Client: The target is RPB4 from Hepatospora eriocheir: MFELGEENRKASIPEVYHIMNEIKDRYQYNNSNRAIVFRETFEYVRELNQIENSKDLENLKKLLKEEFYLKGDDISSLLSLFPSTVVEVRALIPTLKYIDDEIIKQFLNQMKKIKK

The starting binder is: SADALLRLAALQFAAEFLIVFETGTDDEFADFLKKALKKFKKIKKYFEKKGGGSGSKLLKHLKRILKYADKFLESVDEEDDEDEDEEEEEEER

The two are predicted to dock like this:
Amino acid sequence: MFELGEENRKASIPEVYHIMNEIKDRYQYNNSNRAIVFRETFEYVRELNQIENSKDLENLKKLLKEEFYLKGDDISSLLSLFPSTVVEVRALIPTLKYIDDEIIKQFLNQMKKIKK
Amino acid sequence: SADALLRLAALQFAAEFLIVFETGTDDEFADFLKKALKKFKKIKKYFEKKGGGSGSKLLKHLKRILKYADKFLESVDEEDDEDEDEEEEEEER
């Protein structure tokens, strides 16, 4: 189950990827320009997605929320930008700028484990 | 970095794209595309100007998104303007 309605905020790239992957067959044989844009956007999102397994995605989201107390938008930013260093986290996600280095290292290590 | 630029553009684009594509009218989707593609066109020009961009799969798909989004926008405009855009009869005799 996807949580698209939560807070009416942007979904992360992996969340969009998995939804698009589930519905892609609806547009497979549609030759309209609208459908072609969907398919090319799917491939673009697929190239950016770092979490292939949807269970790994849900487990990571739960971990970031329940063990690291991160807010939904910050989780979405982390999953989408997928930073690899503390410096990148602080530069790219300003709301996480003041979190302790060791905490950032901990959740980055968890993200690295499931990176494709 | 170039990777960060692509991911930032994708973050804004992908989340809204899915919602508007699945729930919006053709006009609403066209309005979304007009705004979203401005950023993608700048990113495309940036990589083309540098000349050193390898043919990354991301840039390839970005170019194709731009191509077919332009075709979609053109078809939406044709439907709106079809009454006016039938041939301007200029018979030269």

Consultant: Every structure and binding effect here is computed, not measured.

Client: How would binding shift if the binder took on p.Glu22Leu, p.Asp26Leu, p.His61Lys and p.Ile65Leu?

Consultant: Binder Glu22 and Asp26 form salt bridges with target Arg26 and Arg34, His61 hydrogen-bonds to target Glu40, and Ile65 lies against target Glu40, Thr41 and Tyr44. Binding would probably not shift, so the starting design remains the incumbent, our best so far. Both bridges go, but Lys61 pairs with target Glu43, perhaps compensating, and Leu65 keeps the same partners.

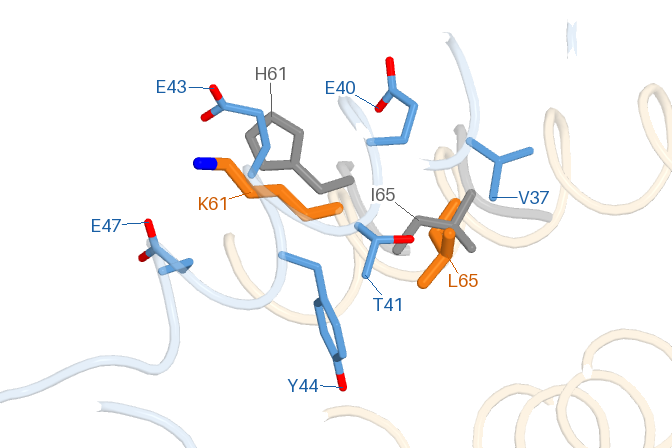
Mutations p.His61Lys and p.Ile65Leu near Glu40, Glu43 and Tyr44, with old side chains gray, new ones orange and target residues blue. In every panel, a dashed line is a polar contact in that particular model; the text counts only contacts that most of the models share.

Client: Do p.Phe13Tyr, p.Ala15Ile and p.Leu58Gly leave binding intact?

Consultant: Phe13 meets target Thr41, Ala15 makes little contact, and Leu58 rests on target Tyr44, Glu47 and Leu48. Predicted binding is essentially untouched. Tyr13 hydrogen-bonds to Thr41 and Ile15 reaches target Phe2 and Ala11, possibly offsetting the packing Gly58 gives up.

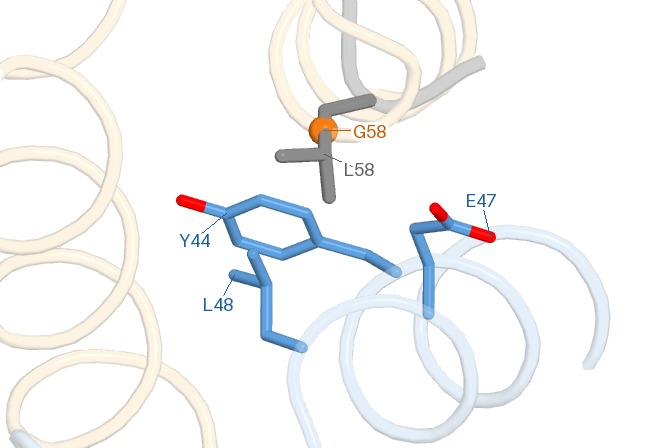
Mutation p.Leu58Gly beside target Tyr44, Glu47 and Leu48.

Client: What is your best estimate for p.Ala14Leu, p.Lys57Arg, p.Ile65Leu and p.Glu82Ala?

Consultant: Ala14 grazes target Val16 and Val45, Lys57 touches target Glu47, Ile65 sits as before, and Glu82 has no partner. Binding is preserved, by this estimate. Leu14 presses against both valines and Arg57 pairs with Glu47, but packing slips elsewhere, perhaps cancelling the gain.

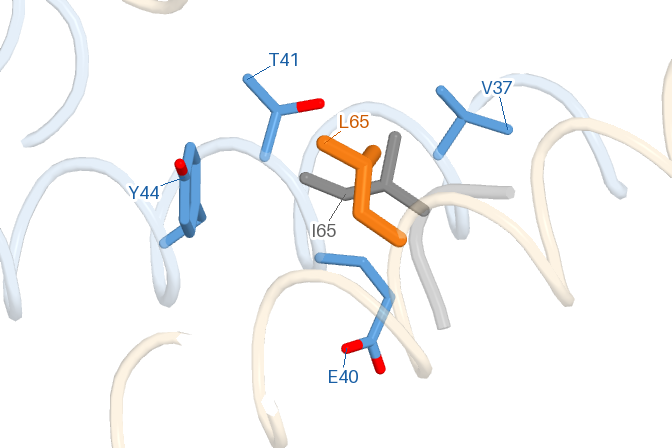
Mutation p.Ile65Leu among target Val37, Glu40, Thr41 and Tyr44.

Client: Do p.Ala10Ile, p.Phe17Tyr and p.Tyr68Trp weaken binding?

Consultant: Ala10 touches target Tyr44, Phe17 nestles among target Met20, Val37, Phe38 and Thr41, and Tyr68 meets target Ile36. Predicted binding weakens sharply. No reliable complex emerges, so I can only speculate that larger side chains crowd the interface, or that the largely greasy pocket disfavors a hydroxyl.

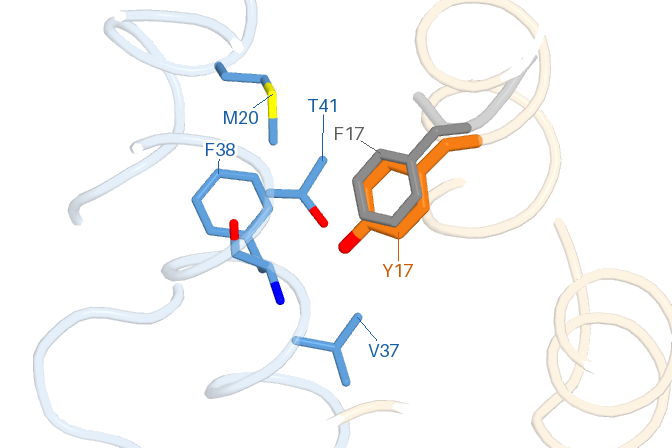
Mutation p.Phe17Tyr with target Met20, Val37, Phe38 and Thr41.

Client: Do p.Leu6Tyr, p.Arg7Tyr and p.Leu8Ile sacrifice binding strength?

Consultant: Leu6 skims target Tyr44 and Leu48, Arg7 hydrogen-bonds to that leucine's backbone, and Leu8 contacts target Leu81. Strength is sacrificed, in the prediction. Tyr7 still packs but loses the hydrogen bond, Tyr6 finds no partner and Ile8 loosens, any of which could contribute.

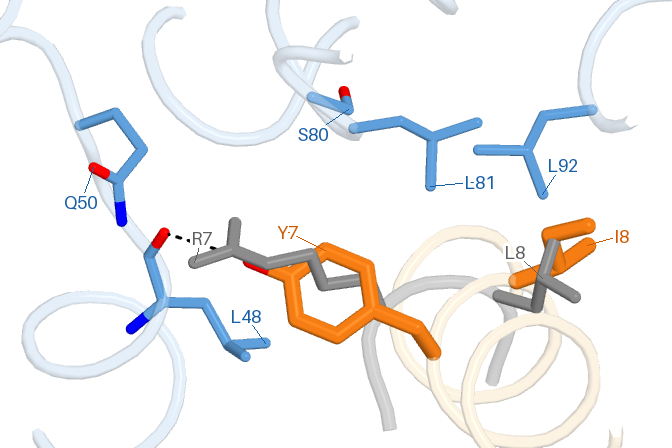
Mutations p.Arg7Tyr and p.Leu8Ile near target Leu48 and Leu81.

Client: After p.Glu22Trp, p.Phe40Leu and p.Tyr68Asn, is binding more or less avid?

Consultant: Glu22 bonds with target Arg26 and Tyr27, binder Phe40 touches target Tyr44, and Tyr68 meets target Ile36. Binding is predicted to be far less avid. Trp22 loses both polar links, Leu40 leaves Tyr44, and the bonds to target Glu40 vanish. Losing Glu22's links was tolerated earlier, so I suspect cumulative damage.

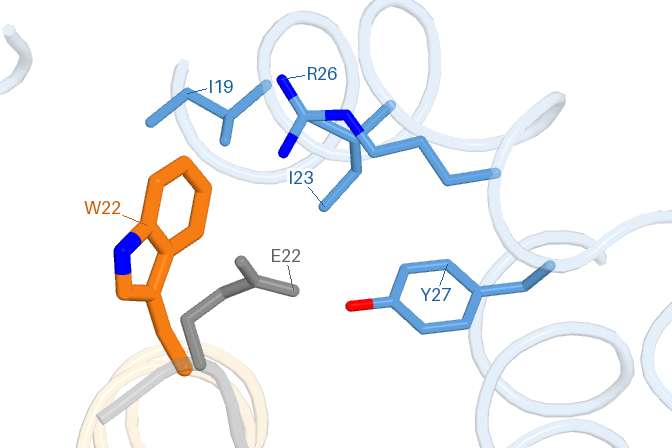
Mutation p.Glu22Trp near target Ile23, Arg26 and Tyr27.

Client: How would binding shift with p.Ala10Lys, p.Leu11Thr, p.Leu18Phe and p.Arg64Ile?

Consultant: On the target, Ala10 touches Tyr44, Leu11 touches Lys10 and Ser80, Leu18 covers Ile19 and Met20, and Arg64 pairs with Glu40. Binding would likely weaken greatly. Lys10 and Thr11 on the binder make no lasting contact, Phe18 loses Met20, and Ile64 cannot form a salt bridge. The cost is plausibly shared.

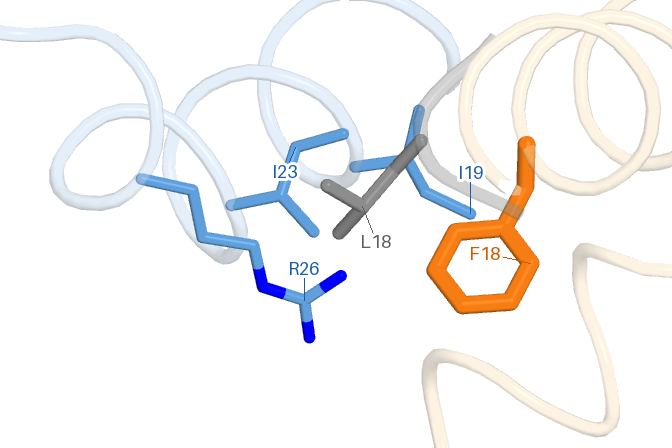
Mutation p.Leu18Phe near target Ile19, Ile23 and Arg26, with the old binder laid onto the new pose.

Client: Do p.Leu6Phe, p.Arg64Ile and p.Ser75Leu leave binding intact?

Consultant: Leu6 lies lightly on target Tyr44 and Leu48, Arg64 pairs with target Glu40, and Ser75 is unengaged. The mutant badly impairs predicted binding. Phe6 gains contact with Tyr44, but Ile64 again removes a positive charge beside Glu40, making it a suspect.

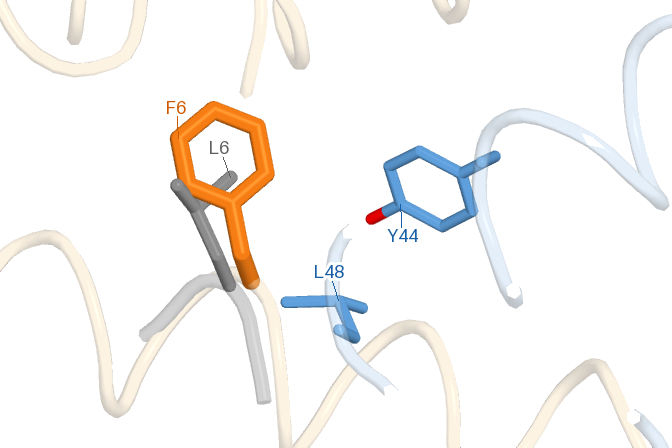
Mutation p.Leu6Phe beside target Tyr44 and Leu48.

Client: Would you estimate that p.Leu11Lys, p.Arg64Lys and p.Ser75Lys strengthen, weaken or preserve binding?

Consultant: Leu11 contacts target Lys10 and Ser80, while Arg64 and Ser75 are as just described. They preserve it, by this estimate. Lys11 reaches target Ile13, Ser76 and Ser80. Lys64 touches target Glu40 without a salt bridge, suggesting that nearby positive charge may suffice.

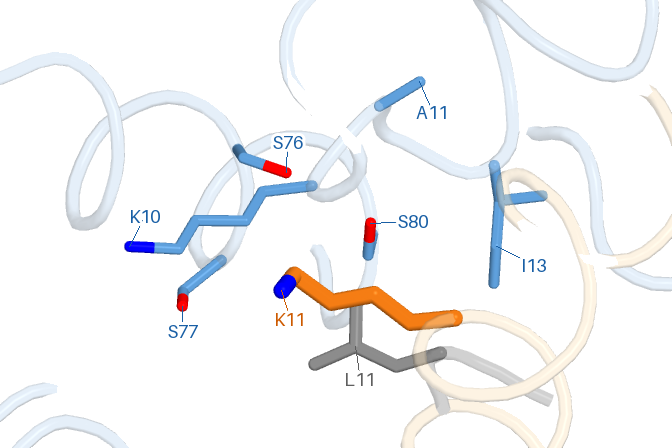
Mutation p.Leu11Lys near target Lys10, Ile13, Ser76 and Ser80.

Client: Do p.Leu6Ala, p.Leu8Ala, p.Leu58Ala and p.His61Lys weaken binding?

Consultant: The leucines lie along target Tyr44, Leu48 and Leu81, and His61 bonds to target Glu40. Predicted binding falls steeply. Lys61 pairs with target Glu43, but the alanines make only glancing contact. Stripping so much hydrophobic surface at once probably costs too much.

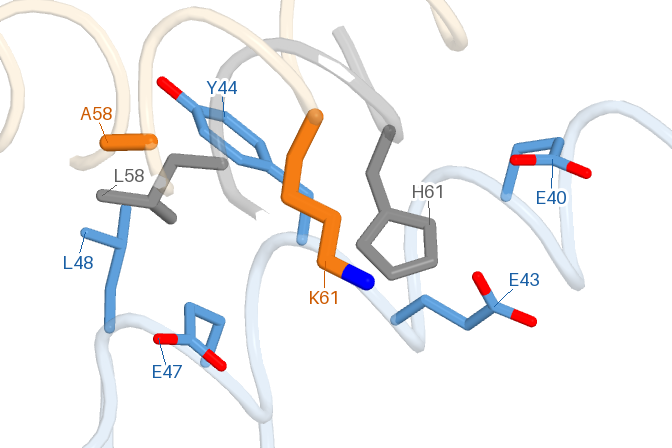
Mutations p.His61Lys and p.Leu58Ala near target Glu43, Tyr44 and Leu48.

Client: Do p.Ala10Ser, p.Phe13Asp and p.Thr23Asn sacrifice binding strength?

Consultant: Ala10 touches target Tyr44, Phe13 touches target Thr41, and Thr23 has no partner. Predicted strength improves, and this mutant becomes the incumbent. Neither Ser10 nor Asp13 holds a contact, and Asn23 only brushes target Leu4. However, binder Ala15 now meets target Arg9, and Leu18 and Ile19 meet Leu4, so the first helix may settle more favorably.

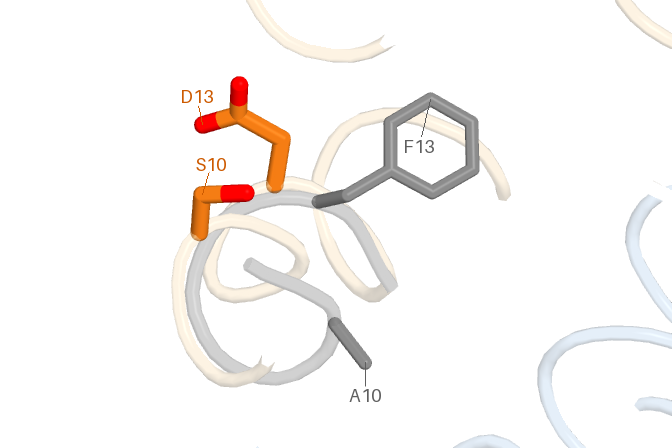
Mutations p.Ala10Ser and p.Phe13Asp, with the old binder laid onto the new pose and no target residue close enough to draw.

Client: From there, do p.Leu11Ala, p.His61Lys, p.Tyr68Ala and p.Phe72Leu make binding more or less avid?

Consultant: On the target, Leu11 now grazes Ile13, His61 bonds to Glu40, Tyr68 meets Ile36 and Phe72 meets Arg34. Apparently neither, as predicted binding looks unchanged. Ala68 and Leu72 both reach target Val37, suggesting that smaller side chains can repack here.

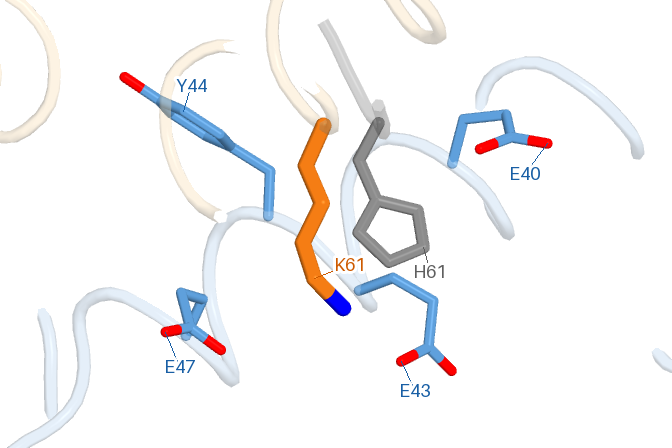
Mutation p.His61Lys among target Glu40, Glu43, Tyr44 and Glu47.

Client: How would binding shift with p.Gly24Gln, p.Phe29Asp, p.His61Lys and p.Ile65Tyr?

Consultant: Gly24's backbone and Phe29 engage target Arg34, while His61 and Ile65 face target Glu40 and Tyr44. Binding would likely weaken drastically. There is no trustworthy pose to explain it, though Tyr65 might be too bulky, or Asp29 might disrupt the binder's own packing.

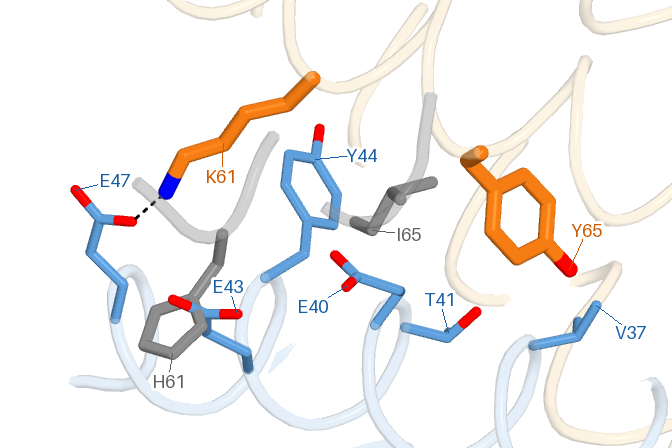
Mutations p.Ile65Tyr and p.His61Lys near target Glu40, Thr41 and Tyr44.

Client: Do p.Leu58Ala, p.His61Lys, p.Phe72Leu and p.Glu92Gln leave binding intact?

Consultant: Leu58 covers target Tyr44, Glu47 and Leu48, His61 bonds to target Glu40, Phe72 meets target Arg34, and Glu92 is unengaged. They improve predicted binding, giving a new incumbent. Ala58 retains Tyr44 and Leu48, Lys61 lies on target Glu43 and Tyr44, and Leu72 adds target Asn33. Binder Leu6 also gains Tyr44. Ala58 and Lys61 fared poorly when Leu6 and Leu8 were trimmed too, so their value may depend on context.

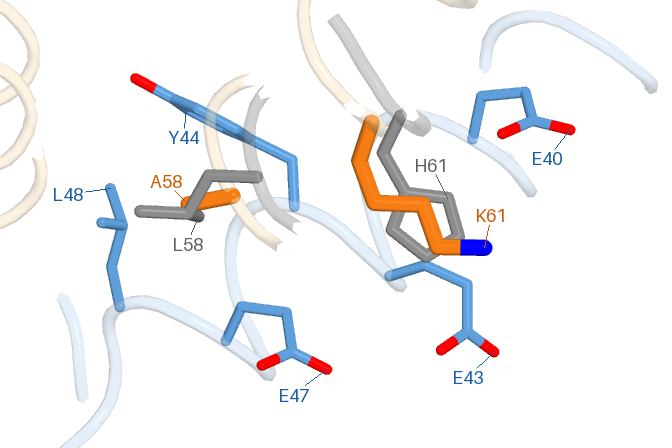
Mutations p.His61Lys and p.Leu58Ala beside target Glu43, Tyr44 and Leu48.

Client: On that incumbent, what is your estimate for p.Phe29Leu, p.Glu48Lys and p.Ile65Met?

Consultant: Phe29 touches target Arg34, Glu48 has no partner, and Ile65 spans target Glu40, Thr41 and Tyr44. Binding is preserved, by this estimate. Leu29 loosens and Met65 loses Tyr44, perhaps balanced by binder Lys61 pairing with target Glu43.

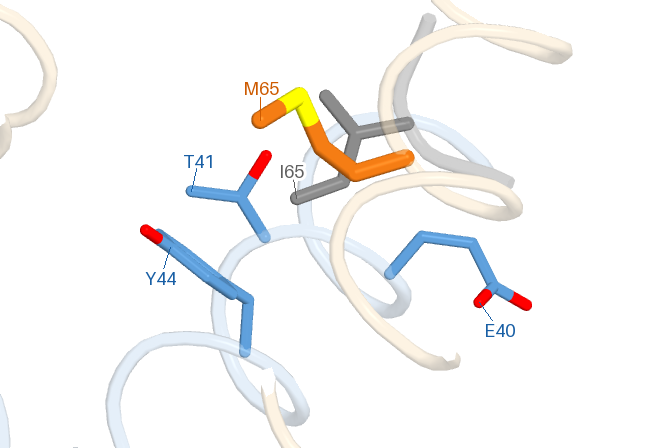
Mutation p.Ile65Met near target Glu40, Thr41 and Tyr44.

Client: Do p.Ala2Leu, p.Ile19Glu and p.Lys57Arg weaken binding?

Consultant: Ala2 is unengaged, Ile19 rests on target Asn8 and Arg9, and Lys57 touches target Glu47. Predicted binding weakens severely. Arg57 gains a salt bridge, but Glu19 finds no partner and other first-helix contacts disappear, so that helix may be seated less well.

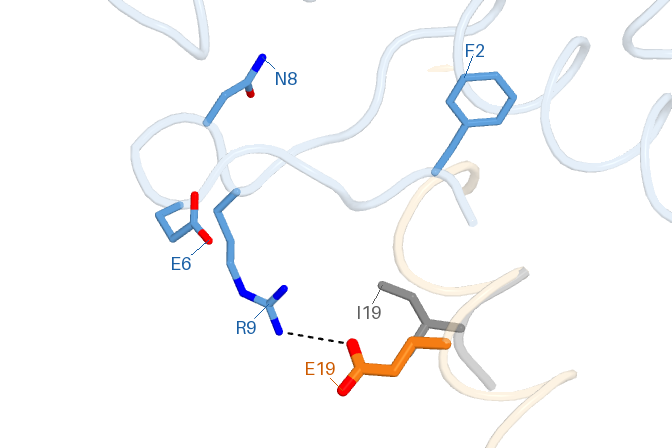
Mutation p.Ile19Glu near target Phe2, Glu6, Asn8 and Arg9.

Client: Do p.Phe21Met, p.Arg64Phe, p.Tyr68Arg and p.Leu72Gln sacrifice binding strength?

Consultant: On the target, Phe21 sits among Tyr27, Arg34 and Phe38, Arg64 pairs with Glu40, Tyr68 meets Ile36, and Leu72 meets Asn33 and Arg34. Much predicted strength is sacrificed. Met21 keeps its neighbors, but Gln72 loses Arg34 and Phe64 scarcely reaches Glu40. Arg68 takes over the salt bridge, so that bond alone seems insufficient.

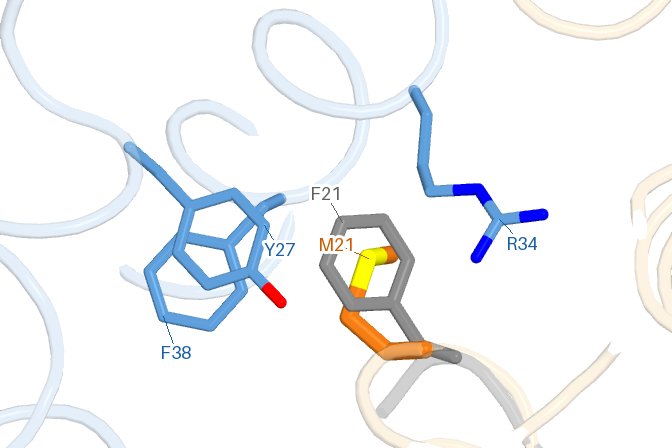
Mutation p.Phe21Met among target Tyr27, Arg34 and Phe38.

Client: After p.Ala4Tyr, p.Ile19Glu and p.Ile65Met, is binding more or less avid?

Consultant: Ala4 now has no partner, Ile19 rests on target Asn8 and Arg9, and Ile65 spans target Glu40, Thr41 and Tyr44. Neither, as predicted binding looks unchanged. Tyr4 reaches target Leu92, and Glu19 hydrogen-bonds to the backbone of target Phe2. Glutamate at 19 thus seems tolerable when it finds a partner.

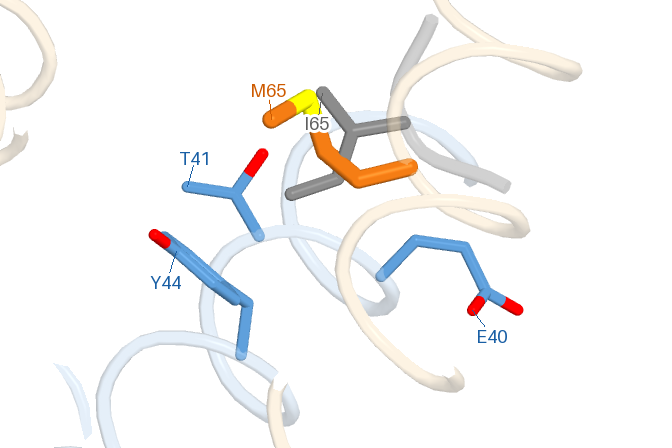
Mutation p.Ile65Met beside target Glu40, Thr41 and Tyr44.

Client: Which design is best overall?

Consultant: The incumbent, carrying p.Ala10Ser, p.Phe13Asp, p.Thr23Asn, p.Leu58Ala, p.His61Lys, p.Phe72Leu and p.Glu92Gln, is predicted to bind better than the start, though no single mutation can be credited: SADALLRLASLQDAAEFLIVFENGTDDEFADFLKKALKKFKKIKKYFEKKGGGSGSKALKKLKRILKYADKLLESVDEEDDEDEDEEEEEEQR

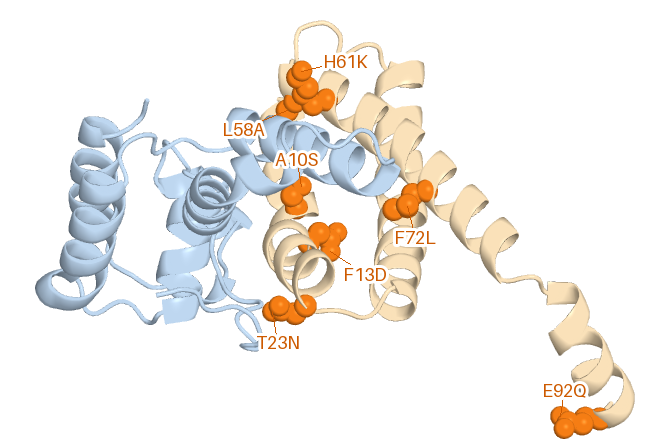
The final complex, target pale blue and binder pale orange, with side chains that differ from the start as orange spheres.

Client: What does this target want from a binder?

Consultant: The predictions favor hydrophobic Phe17, Leu18 and Phe21 against the target's Met20, Val37 and Phe38 region, and Leu6, Arg7 and Leu8 against its Tyr44, Leu48 and Leu81. They favor a small residue at binder position 10, a medium hydrophobic one at 65, and arginine or lysine at 64, facing target Glu40. The best design keeps Glu22 and Asp26 opposite target arginines, though both appear replaceable.

Judging from combined mutations, avoid enlarging position 10, putting tyrosine at 65, removing the charge at 64, or trimming several interface leucines together.